Mutating a minibinder against a lipocalin-like protein

The binder covers a surface of strands and loops on a lipocalin-like domain-containing protein from Flavobacteriaceae, where tyrosines and nonpolar side chains lie among charged ones. The binder itself is a 66-residue helical minibinder. Every structure and every effect on binding described here is computed, and none is measured.

Target sequence: MKIKKLLPFIFGLIFTTISCSSDDVDLNPNYPSEFINTWLESYEESYGIYRPSDYKIFPESIYRQSYTFMINNECEYLVLSPVDAHYIEKGYWEYIEKDNVINIYNPDKELFKKLKVTSIAAELLQIE

Starting binder: PPDLENMTNEELLELIAEYFGEDAAERSRRTIEYMVENGIIKEEDARPYYRDYFEQMYYAVYVRGQ

The predicted pose of the binder on its target:
Amino acid sequence: MKIKKLLPFIFGLIFTTISCSSDDVDLNPNYPSEFINTWLESYEESYGIYRPSDYKIFPESIYRQSYTFMINNECEYLVLSPVDAHYIEKGYWEYIEKDNVINIYNPDKELFKKLKVTSIAAELLQIE
Amino acid sequence: PPDLENMTNEELLELIAEYFGEDAAERSRRTIEYMVENGIIKEEDARPYYRDYFEQMYYAVYVRGQ
């Protein structure tokens, strides 16, 4: 049951710490570290502009998209719909450098969304 | 899913109606028109939102089986 959602050794941090030297901080080195953040859609600036959640005070909105990308290819994303309730889903992400695309997968490894990245910096994630 | 890249706002709305019903299309239109009319988003940004709404509904119905 929970074993599929949890790594072996449910509370084991052993894998990430002990076998590694100073270079184990990035378990998936195929992405810029700037992606690791919580990104809120700043549609007031323009479509596709995302800023870190602490970039400004974002007005409350039921339409504001959110992506959190984490180390170990885990993510959280808001599932938005004009006809259904909105909810946070936890899943997985990967960055395909040659195409500048982020693929987001749900807990069942089904594709949720592909994000075409046109810019990434400390305070900017821009998608098409 | 269909190739959405070159569809207009109205074509995207017609596609939403085809896949998810006229009520879903009307709700999508009302929501996006509200955002444009109240300065929440720019008018030129409306098309990407129609596309995104179709994709989110498609995910909910055809991927999650909702």
């Amino acid at each position: 049951m929970k074993i599929k959602k949890l790594l072996p050794f449910i509370f084991g941090l052993i894998f990430t710490t002990i076998s590694c030297s100073s270079d184990d901080v990035d378990l998936n080195p195929n992405y810029p570290s700037e992606f690791i953040n919580t990104w809120l859609e700043s549609y007031e600036e323009s479509y596709g502009i995302y800023r870190p959640s602490d970039y400004k005070i974002f007005p409350e909105s039921i339409y504001r998209q959110s992506y959190t990308f984490m180390i170990n290819n885990e993510c959280e994303y808001l599932v938005l719909s004009p006809v259904d309730a909105h909810y946070i889903e936890k899943g997985y992400w990967e960055y395909i450098e040659k195409d500048n695309v982020i693929n987001i997968y749900n807990p069942d490894k089904e594709l949720f969304k592909k994000l075409k990245v046109t810019s990434i910096a400390a305070e900017l994630l821009q998608i098409e | 899913p269909p190739d959405l890249e070159n569809m207009t706002n109205e074509e995207l709305l017609e596609l939403i109606a085809e896949y998810f019903g006229e009520d879903a299309a009307e709700r999508s239109r009302r929501t996006i028109e509200y955002m444009v009319e109240n300065g929440i988003i720019k008018e030129e940004d409306a098309r990407p939102y129609y596309r995104d709404y179709f994709e989110q509904m498609y995910y909910a119905v055809y991927v999650r089986g909702q």

Each mutant is made from the best design so far and compared with it. Mutations always refer to the binder.

1. Problem: What happens with R27K in helix 2 and P48H in helix 3? Solution: The modelled interface improves, and both mutations are carried forward. Arg27 rests against the target's Val83, whereas lysine only grazes Pro82 and Val83. Histidine meets the target's Tyr47 just as proline does. Removing a proline may suit the helix, but the contacts do not explain the gain.

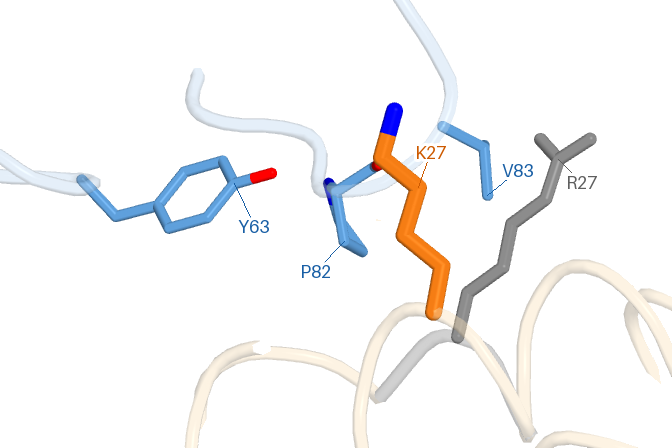
R27K beside the target's Tyr63, Pro82 and Val83, with the old side chain in gray, the new one in orange and target residues in blue. Here and below, any dashes link polar atoms that lie close in one sampled model; some don't hold up in repeat predictions, and the text doesn't count them.

2. Problem: How does the binder respond to D45N and H48N, both in helix 3? Solution: The modelled interface improves, making this the best design so far. Both asparagines stay against the target's Tyr47, although Asp45's hydrogen bond to its backbone disappears. Elsewhere, binder Gln56 gains a hydrogen bond to the target's Tyr63, and binder Tyr49 loses one to Glu41. Neither mutation can take the credit alone.

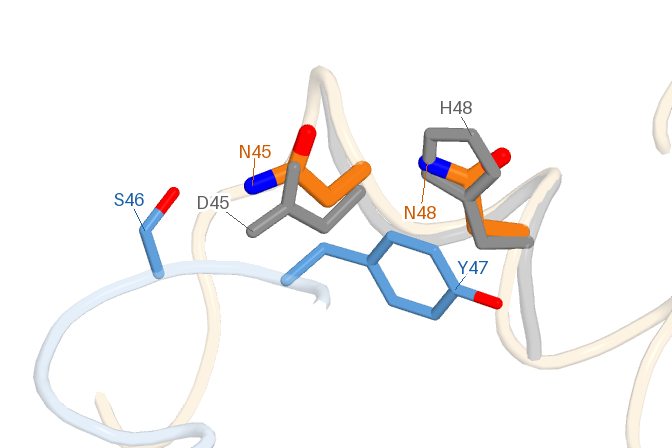
D45N and H48N beside the target's Ser46 and Tyr47.

3. Problem: What follows from T31R in helix 2 and Q56N in helix 3? Solution: The modelled interface deteriorates sharply. Position 31 trades the target's Ile62 for Tyr63. Gln56 lies against the target's Leu80 and Phe112 and hydrogen-bonds to Tyr63 and the Leu80 backbone. The shorter asparagine retains only the nonpolar contact with Leu80 and bonds to Lys113 instead.

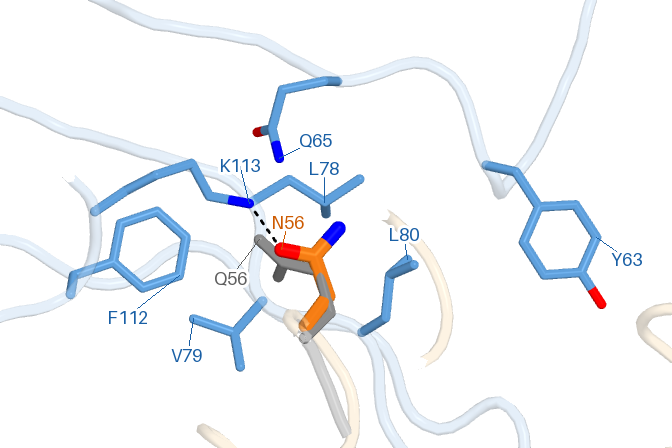
Q56N with the target's Tyr63, Leu80, Phe112 and Lys113.

4. Problem: And if Q56N is paired with R51K, also in helix 3? Solution: This mutant's modelled interface deteriorates. Arg51 hydrogen-bonds to the target's Tyr47, while lysine finds no lasting partner, perhaps because it has less reach. Asn56 again exchanges glutamine's hydrogen bonds for one to Lys113.

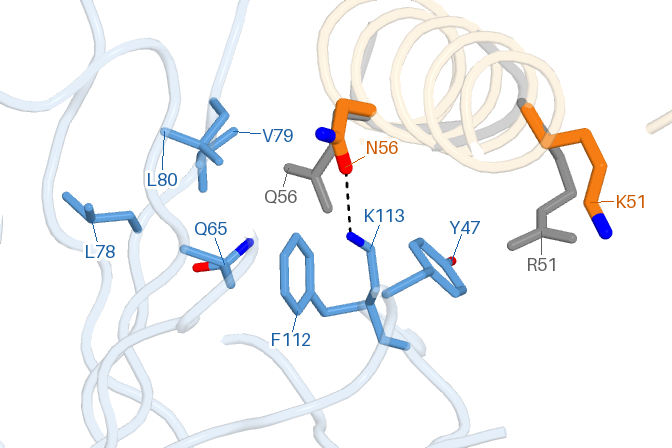
Q56N and R51K with the target's Tyr47, Leu80, Phe112 and Lys113.

5. Problem: What do E55L in helix 3 and Q66M at the C-terminus do? Solution: With these less polar side chains, the modelled interface deteriorates. Glu55 brushes the target's Lys113 and Gln66 leans on Tyr87, but neither replacement keeps a stable contact. Leucine also removes a negative charge near that lysine, which may contribute.

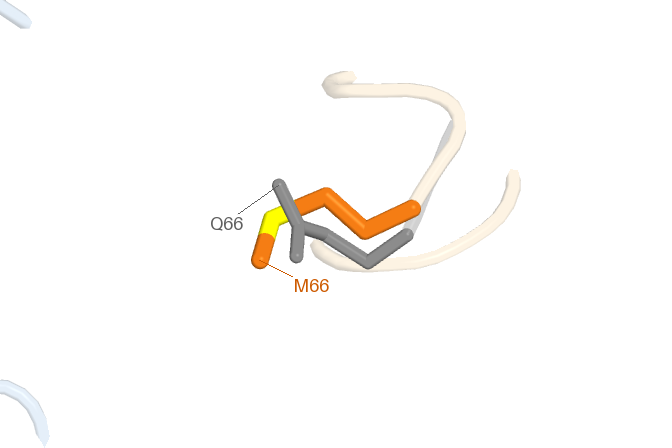
Q66M, with the old binder laid onto the new pose and no target residue close enough to draw.

6. Problem: How does Q56N fare by itself? Solution: The modelled interface deteriorates. Asparagine bonds to the target's Lys113 but gives up Tyr63, Leu80 and Phe112, and binder residues Phe20, Tyr53 and Ala60 lose contacts along Leu80 to Pro82. A short polar side chain seems a poor match for this largely nonpolar spot.

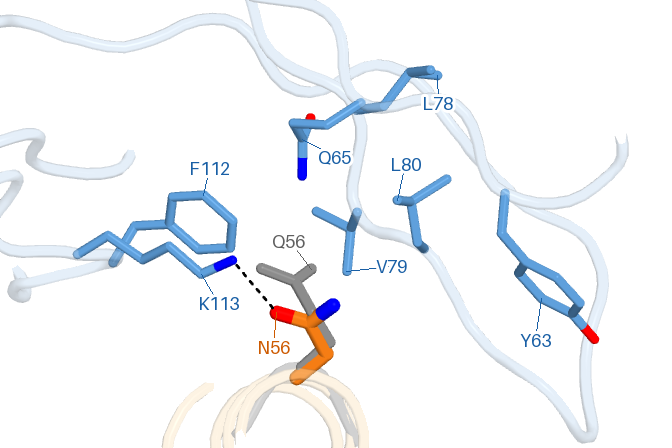
Q56N near the target's Tyr63, Leu80, Phe112 and Lys113.

7. Problem: What if I40L, in the loop before helix 3, accompanies Q56N? Solution: Here too the modelled interface deteriorates. Leucine sits against the target's Tyr43 as isoleucine does, while Asn56 again holds only Lys113. Since Q56N is unfavorable alone, it is the likelier cause.

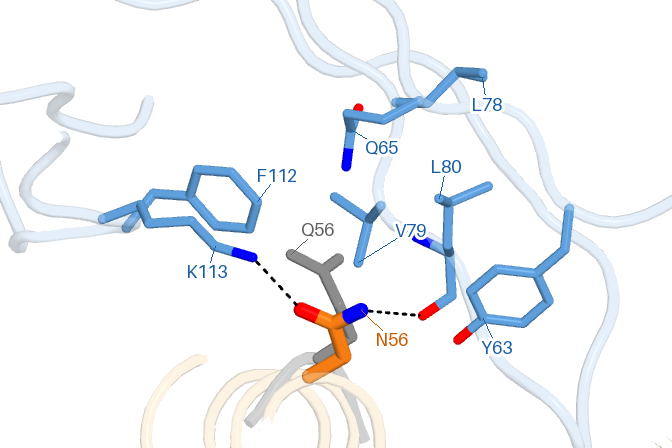
Q56N among the target's Tyr63, Val79, Leu80, Phe112 and Lys113.

8. Problem: What comes of N45Y and M57I in helix 3? Solution: The modelled interface deteriorates. Tyr45 keeps the target's Tyr47 and adds a hydrogen bond to Ser46, and Ile57 touches Val83 as well as methionine's partner, Pro82. However, binder Phe20 leaves Pro82, Tyr53 moves from Leu80 to Pro82, and Gln56 loses its bond to Tyr63. New local contacts need not mean a better overall fit.

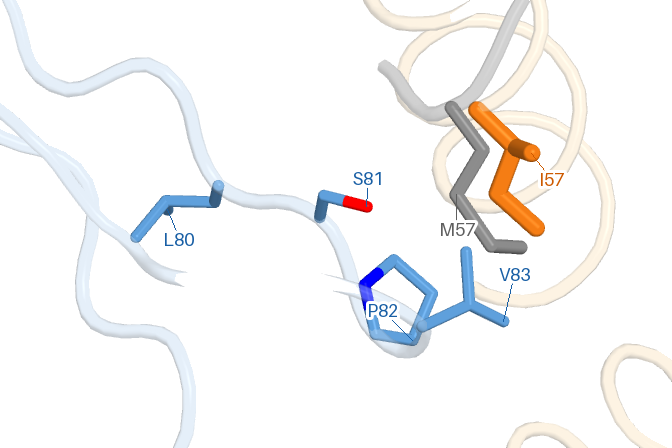
M57I beside the target's Leu80, Ser81, Pro82 and Val83.

9. Problem: What is the effect of M35V in helix 2 with Q56V in helix 3? Solution: The modelled interface holds about level, so the best design so far stays. Val35 keeps the target's Ile62 but loses Tyr43. Val56 cannot make glutamine's side-chain hydrogen bonds, yet it nestles against Val79 and Leu80. Nonpolar contact may compensate here, though the paired mutation leaves that uncertain.

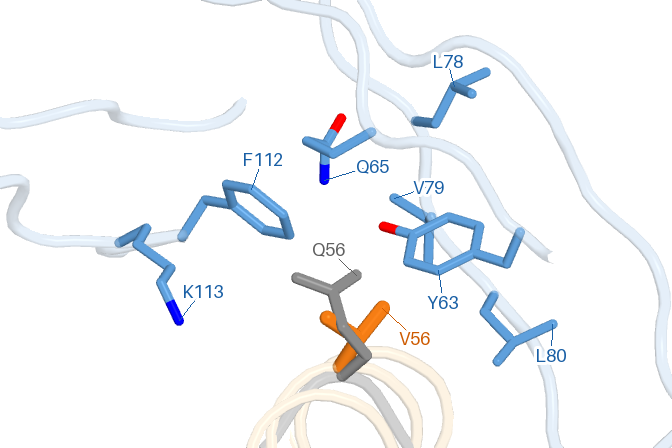
Q56V with the target's Tyr63, Val79, Leu80 and Phe112.

10. Problem: How do Y49W and V61A, both in helix 3, turn out? Solution: The modelled interface deteriorates. Tryptophan retains tyrosine's contacts with the target's Tyr43 and Tyr47 and also reaches Tyr63, but alanine loses valine's hold on Pro82. Binder Gln56 also drops its bond to Tyr63. Either the larger ring or the smaller side chain could be responsible.

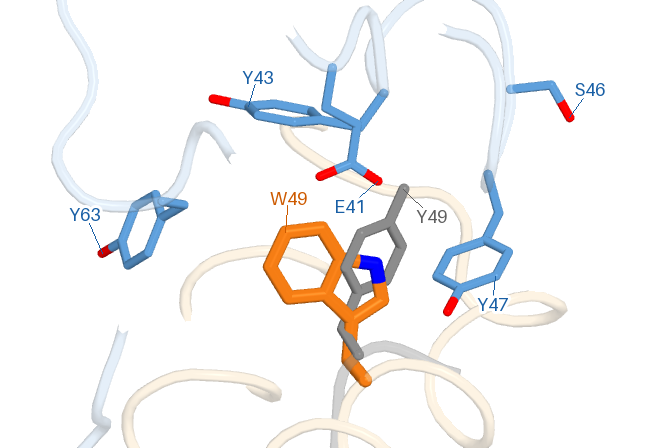
Y49W among the target's Glu41, Tyr43, Tyr47 and Tyr63.

11. Problem: What does D52N, in the middle of helix 3, do alone? Solution: The modelled interface deteriorates markedly. Asparagine preserves the hydrogen bond to the target's Tyr47 but no longer rests against that residue. Asp52 forms a salt bridge with the target's Lys113 in the starting design, so its charge may matter, but the immediate contact changes hardly explain so large a drop.

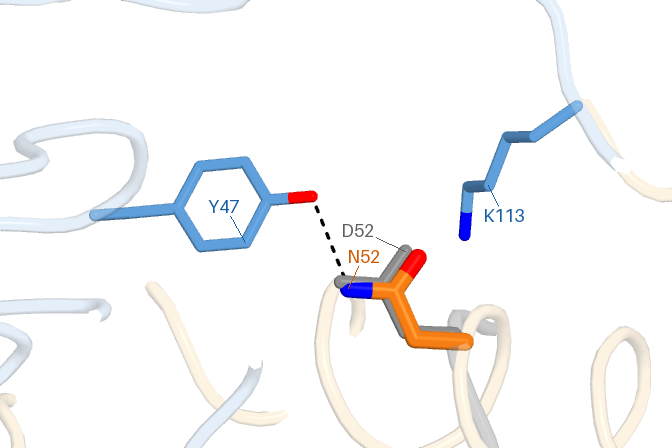
D52N with the target's Tyr47 and Lys113.

12. Problem: What results when R51I joins Q56N? Solution: The modelled interface deteriorates. Isoleucine cannot replace Arg51's hydrogen bond to the target's Tyr47, and Asn56 keeps Leu80 and bonds to Lys113 while losing Phe112. With Q56N present, the cost of losing arginine remains unknown.

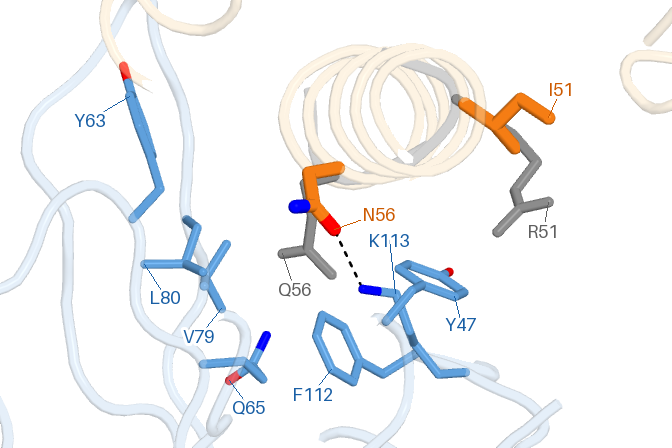
Q56N and R51I with the target's Tyr47, Tyr63, Leu80, Phe112 and Lys113.

13. Problem: Where do E55D and Y59W in helix 3 lead? Solution: The modelled interface deteriorates steeply. Tyr59 fits against the target's Val79, Glu89 and Phe112 and hydrogen-bonds to Glu89 and Asn106. Tryptophan, bulkier and without a hydroxyl, keeps only Phe112. That loss probably dominates, although Asp55 also loses glutamate's faint contact with Lys113.

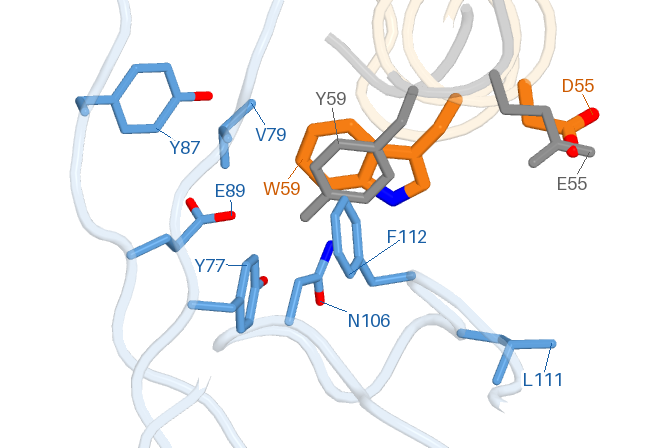
Y59W and E55D with the target's Val79, Glu89, Asn106 and Phe112.

14. Problem: What about Y49W with Q66F at the C-terminus? Solution: The modelled interface deteriorates greatly. Trp49 still meets the target's Tyr43 and Tyr47, and Phe66 still meets Tyr87. The losses lie elsewhere: binder Asp52 no longer lies against Tyr47, and Tyr53 and Gln56 lose contacts with Tyr63. Tryptophan may be disturbing its neighbors, but it is not tested alone.

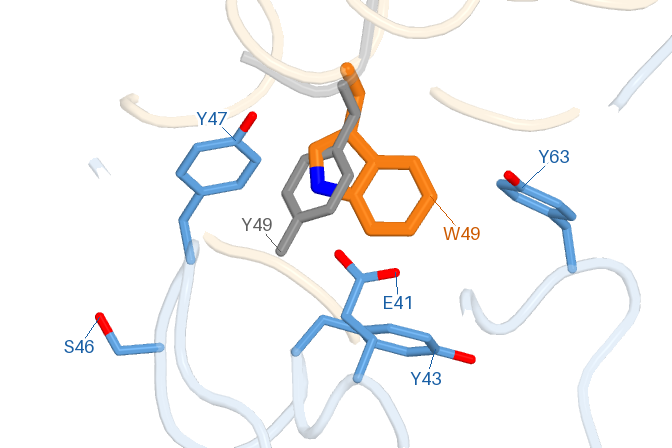
Y49W beside the target's Tyr43, Ser46, Tyr47 and Tyr63.

15. Problem: How does M57F in helix 3 fare by itself? Solution: The modelled interface improves, and this mutant becomes the best design so far. Methionine touches only the target's Pro82, whereas phenylalanine spreads across Leu80, Ser81 and Pro82. A broad, flat ring appears to suit this loop, even though binder Tyr53 and Gln56 lose their contacts with Tyr63.

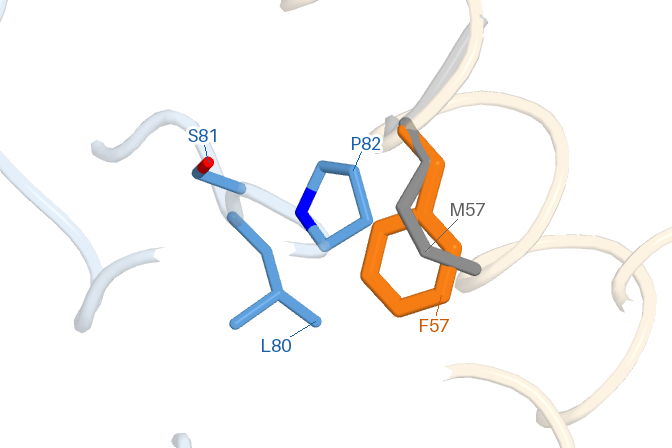
M57F with the target's Leu80, Ser81 and Pro82.

16. Problem: What does Y49G in helix 3 do? Solution: The modelled interface deteriorates severely. Tyr49 lies against the target's Tyr43 and Tyr47, while glycine scarcely reaches Tyr47. Binder Tyr34 and Met35 also lose the target's Ile62. Removing the ring probably leaves a gap, and glycine may loosen the helix too.

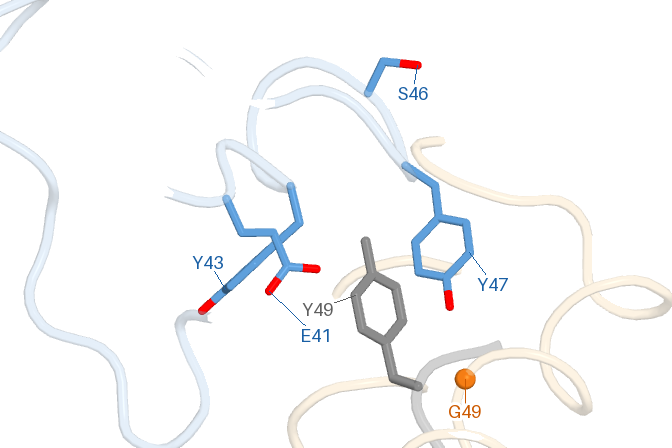
Y49G with the target's Glu41, Tyr43, Ser46 and Tyr47.

The best design overall is mutant 15, which differs from the start by R27K, D45N, P48N and M57F. Its modelled interface is confidently predicted and greatly improved over the starting one.

Final binder: PPDLENMTNEELLELIAEYFGEDAAEKSRRTIEYMVENGIIKEENARNYYRDYFEQFYYAVYVRGQ

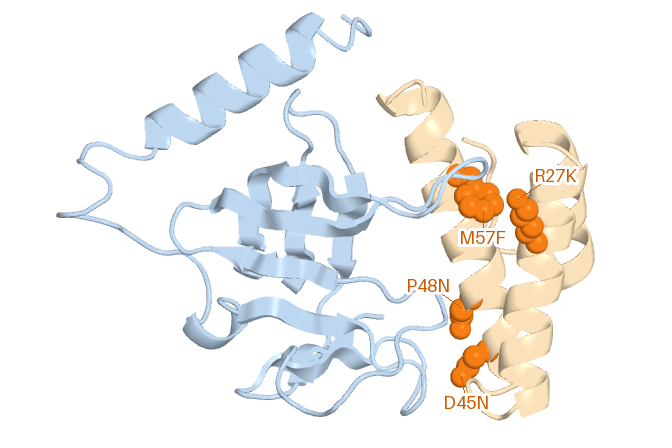
The final complex, with the target in pale blue, the binder in pale orange and side chains that differ from the start as orange spheres.

For this target, the predictions favor an interface carried mainly by helix 3. Around the target's Tyr43 and Tyr47, they favor binder Tyr49 and Asp52, supported by Arg51 and asparagines at 45 and 48. Along the target's Leu80 to Pro82, they favor phenylalanine at binder position 57, flanked by Val61 and Gln56; valine may also serve at 56. Binder Tyr59 offers a ring to the target's Phe112 and a hydroxyl to Glu89 and Asn106, while Arg64, never varied, pairs with the target's acidic Glu89, Asp108 and Glu110.

The clearest changes to avoid in the binder are glycine at 49 and asparagine at 52 or 56, each predicted to be unfavorable alone. Tryptophan at 49 or 59 and leucine or aspartate at 55 also look unpromising, though they appear only alongside other mutations.